Student: The target is a DUF3800 domain-containing protein from Candidatus Saccharibacteria.

Target sequence: MENIETLLSATNVYIDESGHTDDPSSNTMVLGALWISVPQLSLFTDAIRTVKKKHNIASHREIKWTKVSPAKLDYYKELVDVFFAVEQVNYRAVVIDKSIIDYETYNKTRDDFYYSMTYILVRTIAEKRYGDMRLFLDYKDAWSGIRTTKLAGYLNNTSSLNSKSLSAQPVRSHEVVGLQLSDILTGAVMYANKPQEEQKSDAKKELIAHIEQRSGQKLTCGTPYSSEKINILKWKPKR

Starting minibinder sequence: MSRRERRRRNRRIRRIYKKVFRKLDRAYDDLIEAIEASGLPDQEANNLILDAQFNVFLIKMGLVKEMLELEK

Backbone model:
């Protein structure tokens, strides 16, 4: 059972994207968020640091989905184990089939589509927590400072809750472990949802299998809307 | 109009829009409850929920843009 102190605490949300809306090479987009109650943040980051020390990985070495390899597989499995072991560290993803999006309708509102997707990702998290919400977006993604400011403005102005605030900031992922773990889970969800013939990395497939074993959830299947630890929502926008 | 008068006017406008946003959120919550009670498979229920969230947010975002124009 969650205590009142946890529900009132601030929440950090680390947002990562794979298969950008402008990328014509993929029919799938994944928008993922690792979200952490702030009181748990030091426990989470200390546990990650401990795994790095165990595997002789320098503390500054960035954790990335693209670096998953046979030589590092046990390291990445243990990073995933930290996610599952630390309470109030959760992951939510929206998997979008871009092939059915009417881009002529959305082309006039492409930024509005991005803001809507972030709203979808964050709204359920905001429903579960009373405290302030702090969004951290990868600077290298489509999020510029201007877009980030507009996002925070829209999220705050559309909220019916006067006492909760939403802030958003672009950050460099190499400095933020939360974004790095979000990258792993988002990459795993994206990779699992590729056609089987494109899934050529045995190490990545083994890491996905490990995540599925720990969660009891296939990364290709949607979860109930209210799922907390792992929440995957597959969306086919109406045409 | 003085700066003080403009600030009072803008606070009133925002209060009115917040009332509208609360009503939209209540309607959305009722819809979500109905979808969850429907017995639909998770994938179908989730898709309906996401469609509703997307459309409600588009409406709210349009209203925010209008609200900001009124505050000029």
């Amino acid at each position: 059972m969650e205590n009142i102190e946890t529900l009132l605490s601030a929440t950090n949300v680390y947002i990562d994207e794979s298969g950008h809306t402008d990328d014509p090479s993929s029919n799938t987009m994944v928008l993922g968020a690792l979200w952490i109650s702030v009181p748990q943040l030091s426990l989470f980051t200390d546990a990650i640091r401990t795994v790095k020390k165990k595997h002789n990985i320098a503390s500054h070495r960035e954790i990335k989905w693209t670096k998953v390899s046979p030589a590092k597989l046990d390291y990445y499995k243990e990073l995933v184990d930290v996610f599952f072991a630390v309470e109030q560290v959760n992951y939510r993803a929206v998997v979008i089939d871009k092939s059915i999006i009417d881009y002529e309708t959305y082309n006039k509102t492409r930024d509005d589509f991005y803001y809507s997707m972030t709203y979808i990702l964050v709204r359920t998290i905001a429903e579960k927590r009373y405290g302030d919400m702090r969004l951290f977006l990868d600077y290298k993604d489509a999020w510029s400072g201007i877009r980030t400011t507009k996002l925070a403005g829209y999220l705050n102005n559309t909220s019916s809750l006067n006492s909760k605030s939403l802030s958003a900031q672009p950050v460099r992922s190499h400095e933020v472990v939360g974004l790095q773990l979000s990258d792993i889970l988002t990459g795993a969800v994206m990779y699992a949802n590729k056609p089987q013939e494109e899934q050529k990395s045995d190490a990545k497939k083994e890491l996905i299998a490990h995540i599925e074993q720990r969660s009891g959830q296939k990364l290709t299947c949607g979860t109930p809307y209210s799922s907390e630890k792992i929440n995957i929502l597959k969306w086919k926008p109406k045409r | 109009m003085s700066r003080r008068e403009r600030r009072r006017r803008n606070r009133r406008i925002r209060r009115i829009y917040k009332k509208v946003f609360r009503k939209l959120d209540r309607a959305y919550d009722d819809l979500i409850e109905a979808i969850e009670a429907s017995g639909l498979p998770d994938q179908e229920a989730n898709n309906l929920i996401l469609d509703a969230q997307f459309n409600v947010f588009l409406i709210k975002m349009g209203l925010v843009k209008e609200m900001l124009e009124l505050e000029k």

Tutor: Every structure and binding outcome here comes from computational prediction rather than measurement.

Student: The first trial puts N46M and Q53M into the binder's second helix. What happens?

Tutor: Predicted binding is much weaker, so the starting design remains the incumbent. Binder N46 hydrogen bonds to the backbone of target T223, and binder Q53 to target Y225. Methionine lacks their amide groups, but the variant has no reliable pose, and neither mutation can be blamed alone.

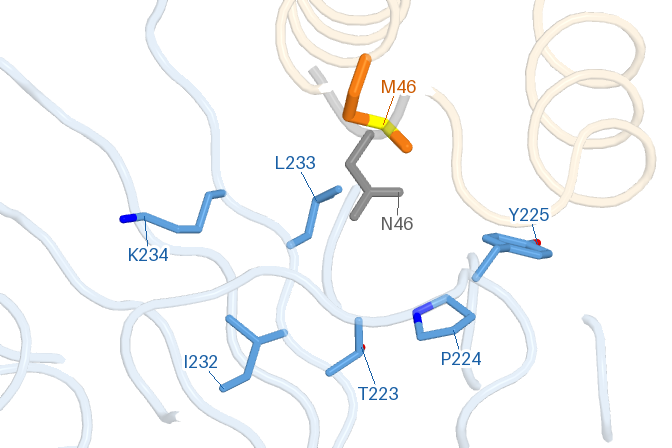
N46M near target T223, L233 and K234, with the old side chain gray, the new one orange and target residues blue. Only one of the repeated predictions is pictured each time, with dashes for its possible hydrogen bonds; the discussion ignores those that don't recur across predictions.

Student: What about Q43E, in the same helix?

Tutor: Predicted binding is essentially unchanged, and the incumbent stays. A hydrogen bond to the backbone of target K234 gives way to one with target G222, apparently an even trade.

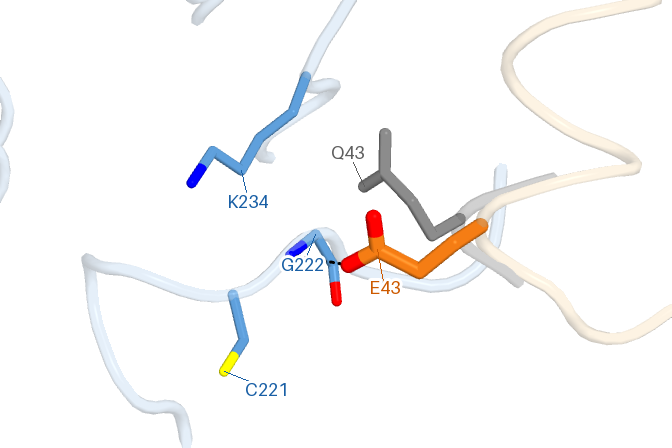
Q43E beside target G222 and K234.

Student: And I49D with K65V, also in the second helix?

Tutor: That pair is predicted to be severely damaging and is dropped. Binder I49 rests against target Y225, while binder K65 forms a salt bridge with target D112 and touches target Y154. The variant cannot be placed with confidence, though putting a charge at a hydrophobic contact is a plausible cost.

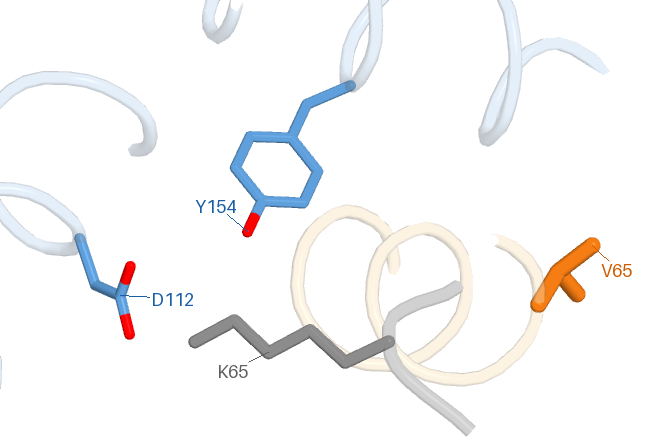
K65V overlaid on the incumbent's pose, near target D112 and Y154.

Student: How do R14L and K60A fare, one in each helix?

Tutor: They are expected to reduce affinity sharply, so neither is kept. Binder R14 hydrogen bonds to target N157, and binder K60 to the backbone of target T158. Neither new side chain can make those bonds, which may matter, but no dependable pose emerges.

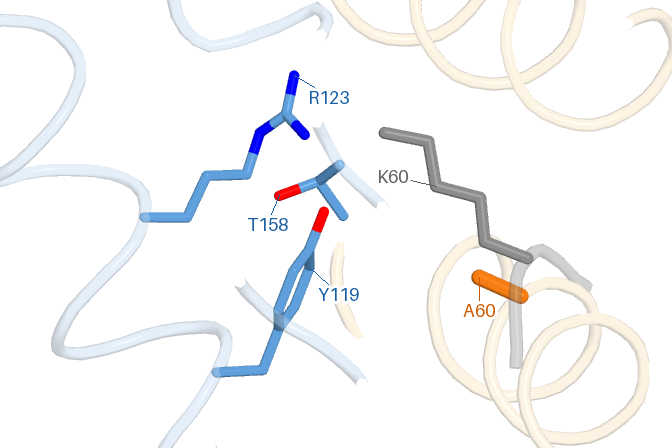
K60A near target Y119, R123 and T158.

Student: What does K18N do together with L50V?

Tutor: The combination is computed to be unfavorable, and the incumbent holds. In the binder's first helix, K18 reaches the backbone of target N156 and S159; in its second, L50 lies against target L233 and W235. Shorter side chains may fall short of these partners, although the variant's placement is uncertain.

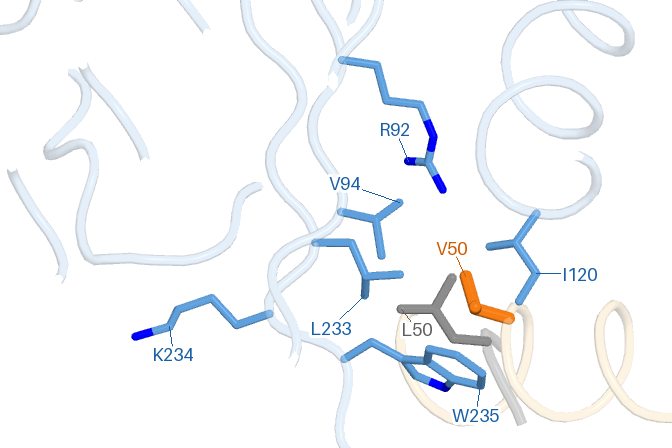
L50V near target I120, L233 and W235.

Student: The next trial pairs Q53M with its neighbor F54Y. What is the result?

Tutor: It is predicted to improve binding and becomes the incumbent. Binder M53 gives up glutamine's hydrogen bond and nestles among target Y119, I120, R123 and Y225. Binder Y54 keeps target S116 and W235, gains M117, and loses Y106, F113 and I120. Methionine's flexible, nonpolar chain may suit this patch, but the credit belongs to the pair. In hindsight, suspicion in the first trial leans toward N46M.

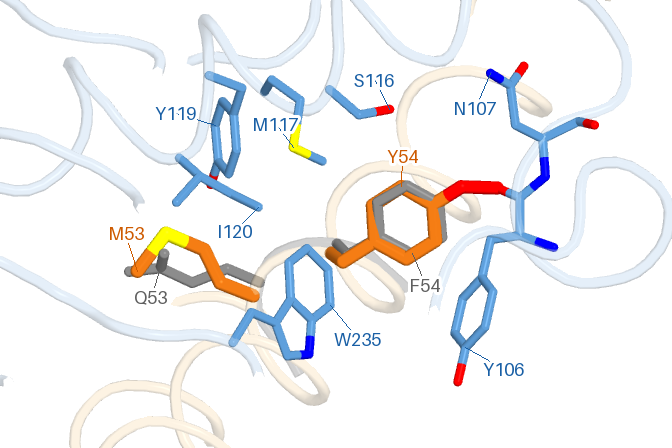
F54Y and Q53M with target S116, M117, Y119, I120 and W235.

Student: On that design, what about N46F and F57S?

Tutor: Predicted binding is far weaker, and both are discarded. Binder N46 hydrogen bonds to the backbone of target T223 and K234, while binder F57 sits among target Y115, S116, Y119, L155 and T158. There is no trustworthy new pose, but losing either a polar anchor or a well-surrounded ring could be costly.

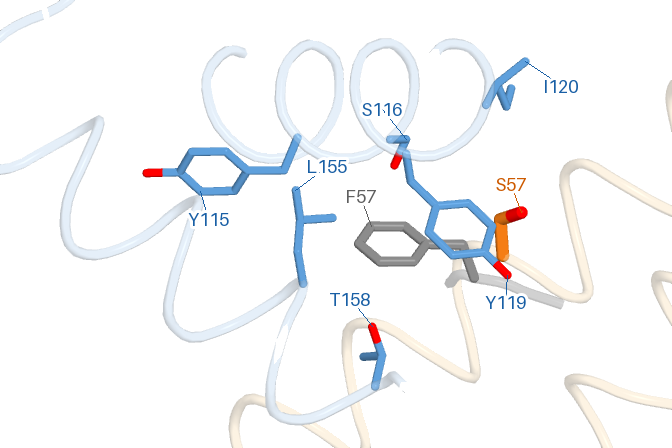
F57S overlaid on the incumbent's pose, among target Y115, Y119, L155 and T158.

Student: And K60R alone, which preserves the charge?

Tutor: It is predicted to impair binding, so lysine stays. Arginine hydrogen bonds to target Y119 instead of the T158 backbone and lies near the positive target R123. Binder F57 also loses touch with target L155 and T158. The bulkier group probably unsettles the local fit.

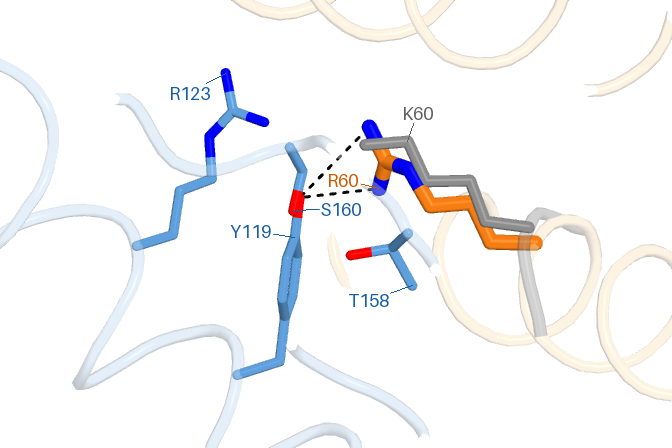
K60R beside target Y119, R123 and T158.

Student: What happens with D42V, early in the second helix?

Tutor: This mutation is expected to enhance affinity and is carried forward. Aspartate only grazes the target loop from G222 to P224, whereas valine settles against G222 and T223. A small nonpolar group seems to fit this loop better than a charge that prefers water.

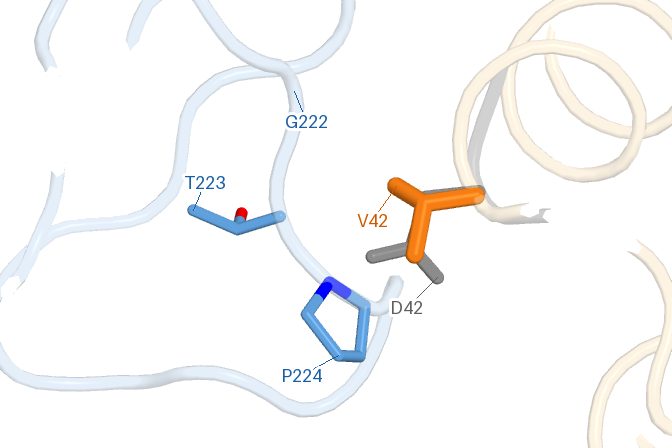
D42V beside target G222, T223 and P224.

Student: Further along that helix, how about L58S with K65Y?

Tutor: Together they are computed to be highly unfavorable, leaving the incumbent in place. Binder L58 has little target contact, and serine has none that persists. Binder Y65 still touches target Y154, with a hydrogen bond replacing the salt bridge to target D112. Binder R14, M53 and Y54 also lose contacts, but the local changes hardly explain so large an effect.

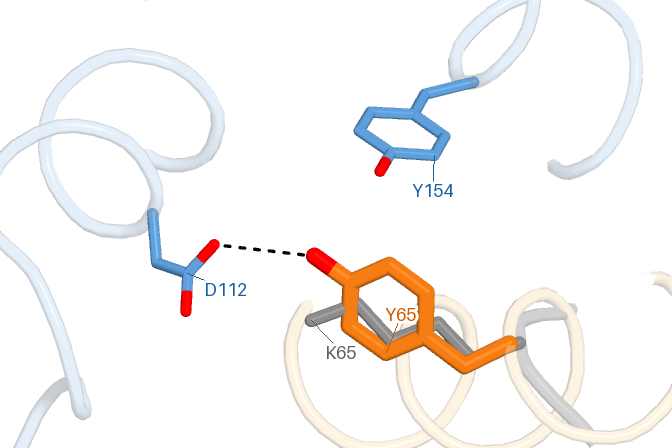
K65Y near target D112 and Y154.

Student: What about E36R in the first helix and I49F in the second?

Tutor: Predicted binding is weaker, so the pair is set aside. Binder E36 touches target Y225 and hydrogen bonds to its backbone, whereas arginine merely brushes target S226. Binder F49 meets target Y225 as isoleucine does. The lost glutamate contacts may be responsible, though the larger ring could contribute.

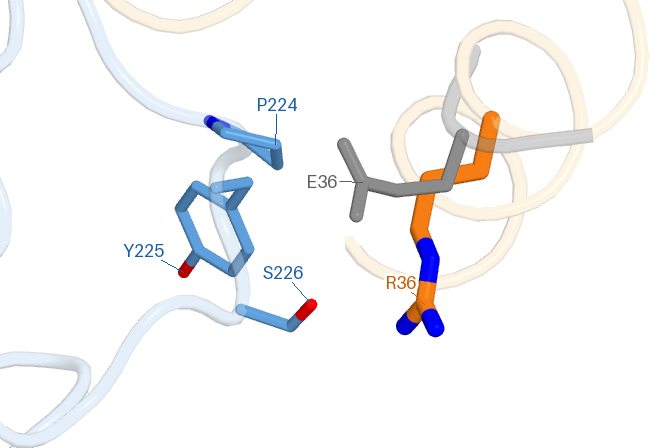
E36R near target P224, Y225 and S226.

Student: How does Y28L in the first helix do?

Tutor: It is predicted to be advantageous and joins the incumbent. Leucine leans on target R123 just as tyrosine does, so that contact does not explain the gain. The smaller residue may let the helix settle differently: the backbone of binder D25 now hydrogen bonds to target R123, and binder K18 to the backbone of target N157.

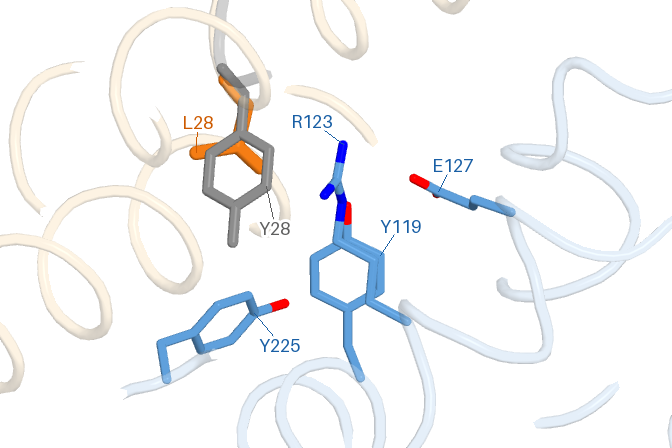
Y28L near target Y119, R123, E127 and Y225.

Student: And N55E with K65D, in the second helix?

Tutor: Predicted binding is stronger, and both are kept. Binder N55 has no lasting target contact, but glutamate forms a salt bridge with target R239. Binder K65 by now touches only target Y154; aspartate retains that contact and adds a hydrogen bond to it. Either mutation, or both, could account for the gain.

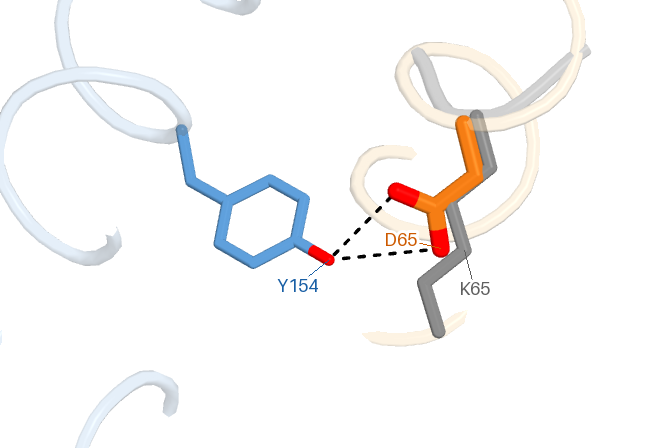
K65D beside target Y154.

Student: What does M53Y do?

Tutor: It is predicted to impair binding greatly, so methionine stays. Tyrosine retains target I120, R123 and Y225, adds Y119 and T124, and hydrogen bonds to R123 and Y225. However, binder L28 and the backbone of binder D25 lose their contacts with target R123. The rigid ring may gain its contacts at the first helix's expense.

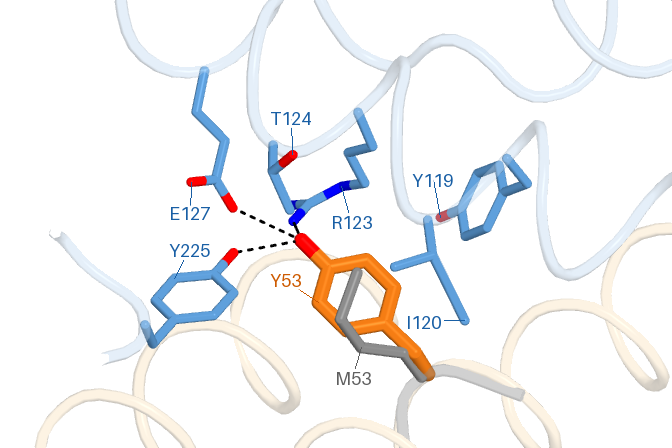
M53Y among target Y119, I120, R123, T124 and Y225.

Student: What about A34K in the first helix, combined with Q43E?

Tutor: The pair is predicted to be tolerated, with no clear gain, and the incumbent stands. Binder position 34 makes no persistent target contact either way. Binder E43 moves its hydrogen bond from the backbone of target K234 to that of G222 and forms a salt bridge with K234. As before, glutamine and glutamate seem interchangeable here.

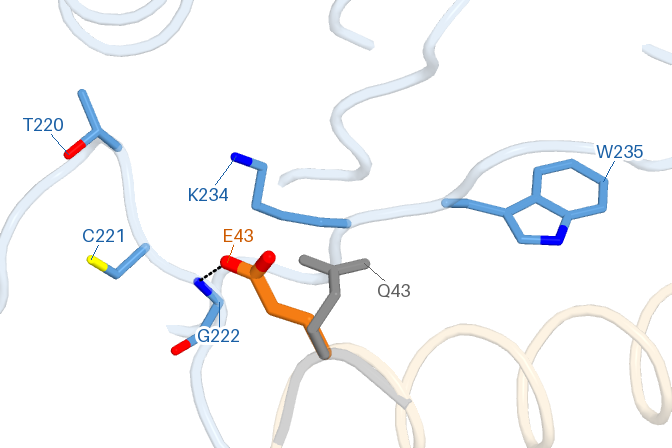
Q43E near target G222, K234 and W235.

Student: Which design comes out best overall?

Tutor: The incumbent carrying Y28L, D42V, Q53M, F54Y, N55E and K65D. Its predicted binding is much stronger than the starting design's, and its interface is modelled with confidence.

Final sequence: MSRRERRRRNRRIRRIYKKVFRKLDRALDDLIEAIEASGLPVQEANNLILDAMYEVFLIKMGLVDEMLELEK

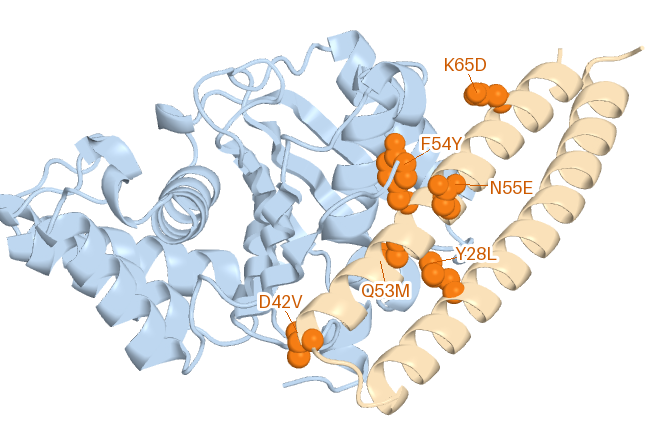
The final complex, with the target pale blue, the binder pale orange and side chains that differ from the start as orange spheres.

Student: So what does this target want from a binder?

Tutor: The predictions favor a hydrophobic face on the binder's second helix. Binder I49, L50, M53 and Y54 cover the target around I120, Y225 and W235, while binder F57, M61 and V64 cover the region around Y115, Y119 and Y154. Single mutations support valine over aspartate at binder position 42, leucine over tyrosine at 28, flexible methionine over tyrosine at 53, and lysine over arginine at 60.

Polar contacts surround that face. Binder N46, N47 and K60 hydrogen bond to the target backbone, and acidic binder D25 and D29 pair with target R123. Acidic residues at binder positions 55 and 65 are favored together, while 43 accepts glutamine or glutamate.

The predictions disfavor bulkier side chains around target R123, even when they add contacts. With less certainty, because those mutations come in pairs, they also argue against making binder N46 hydrophobic, charging I49, reversing the charge of E36, or shrinking L50 and F57.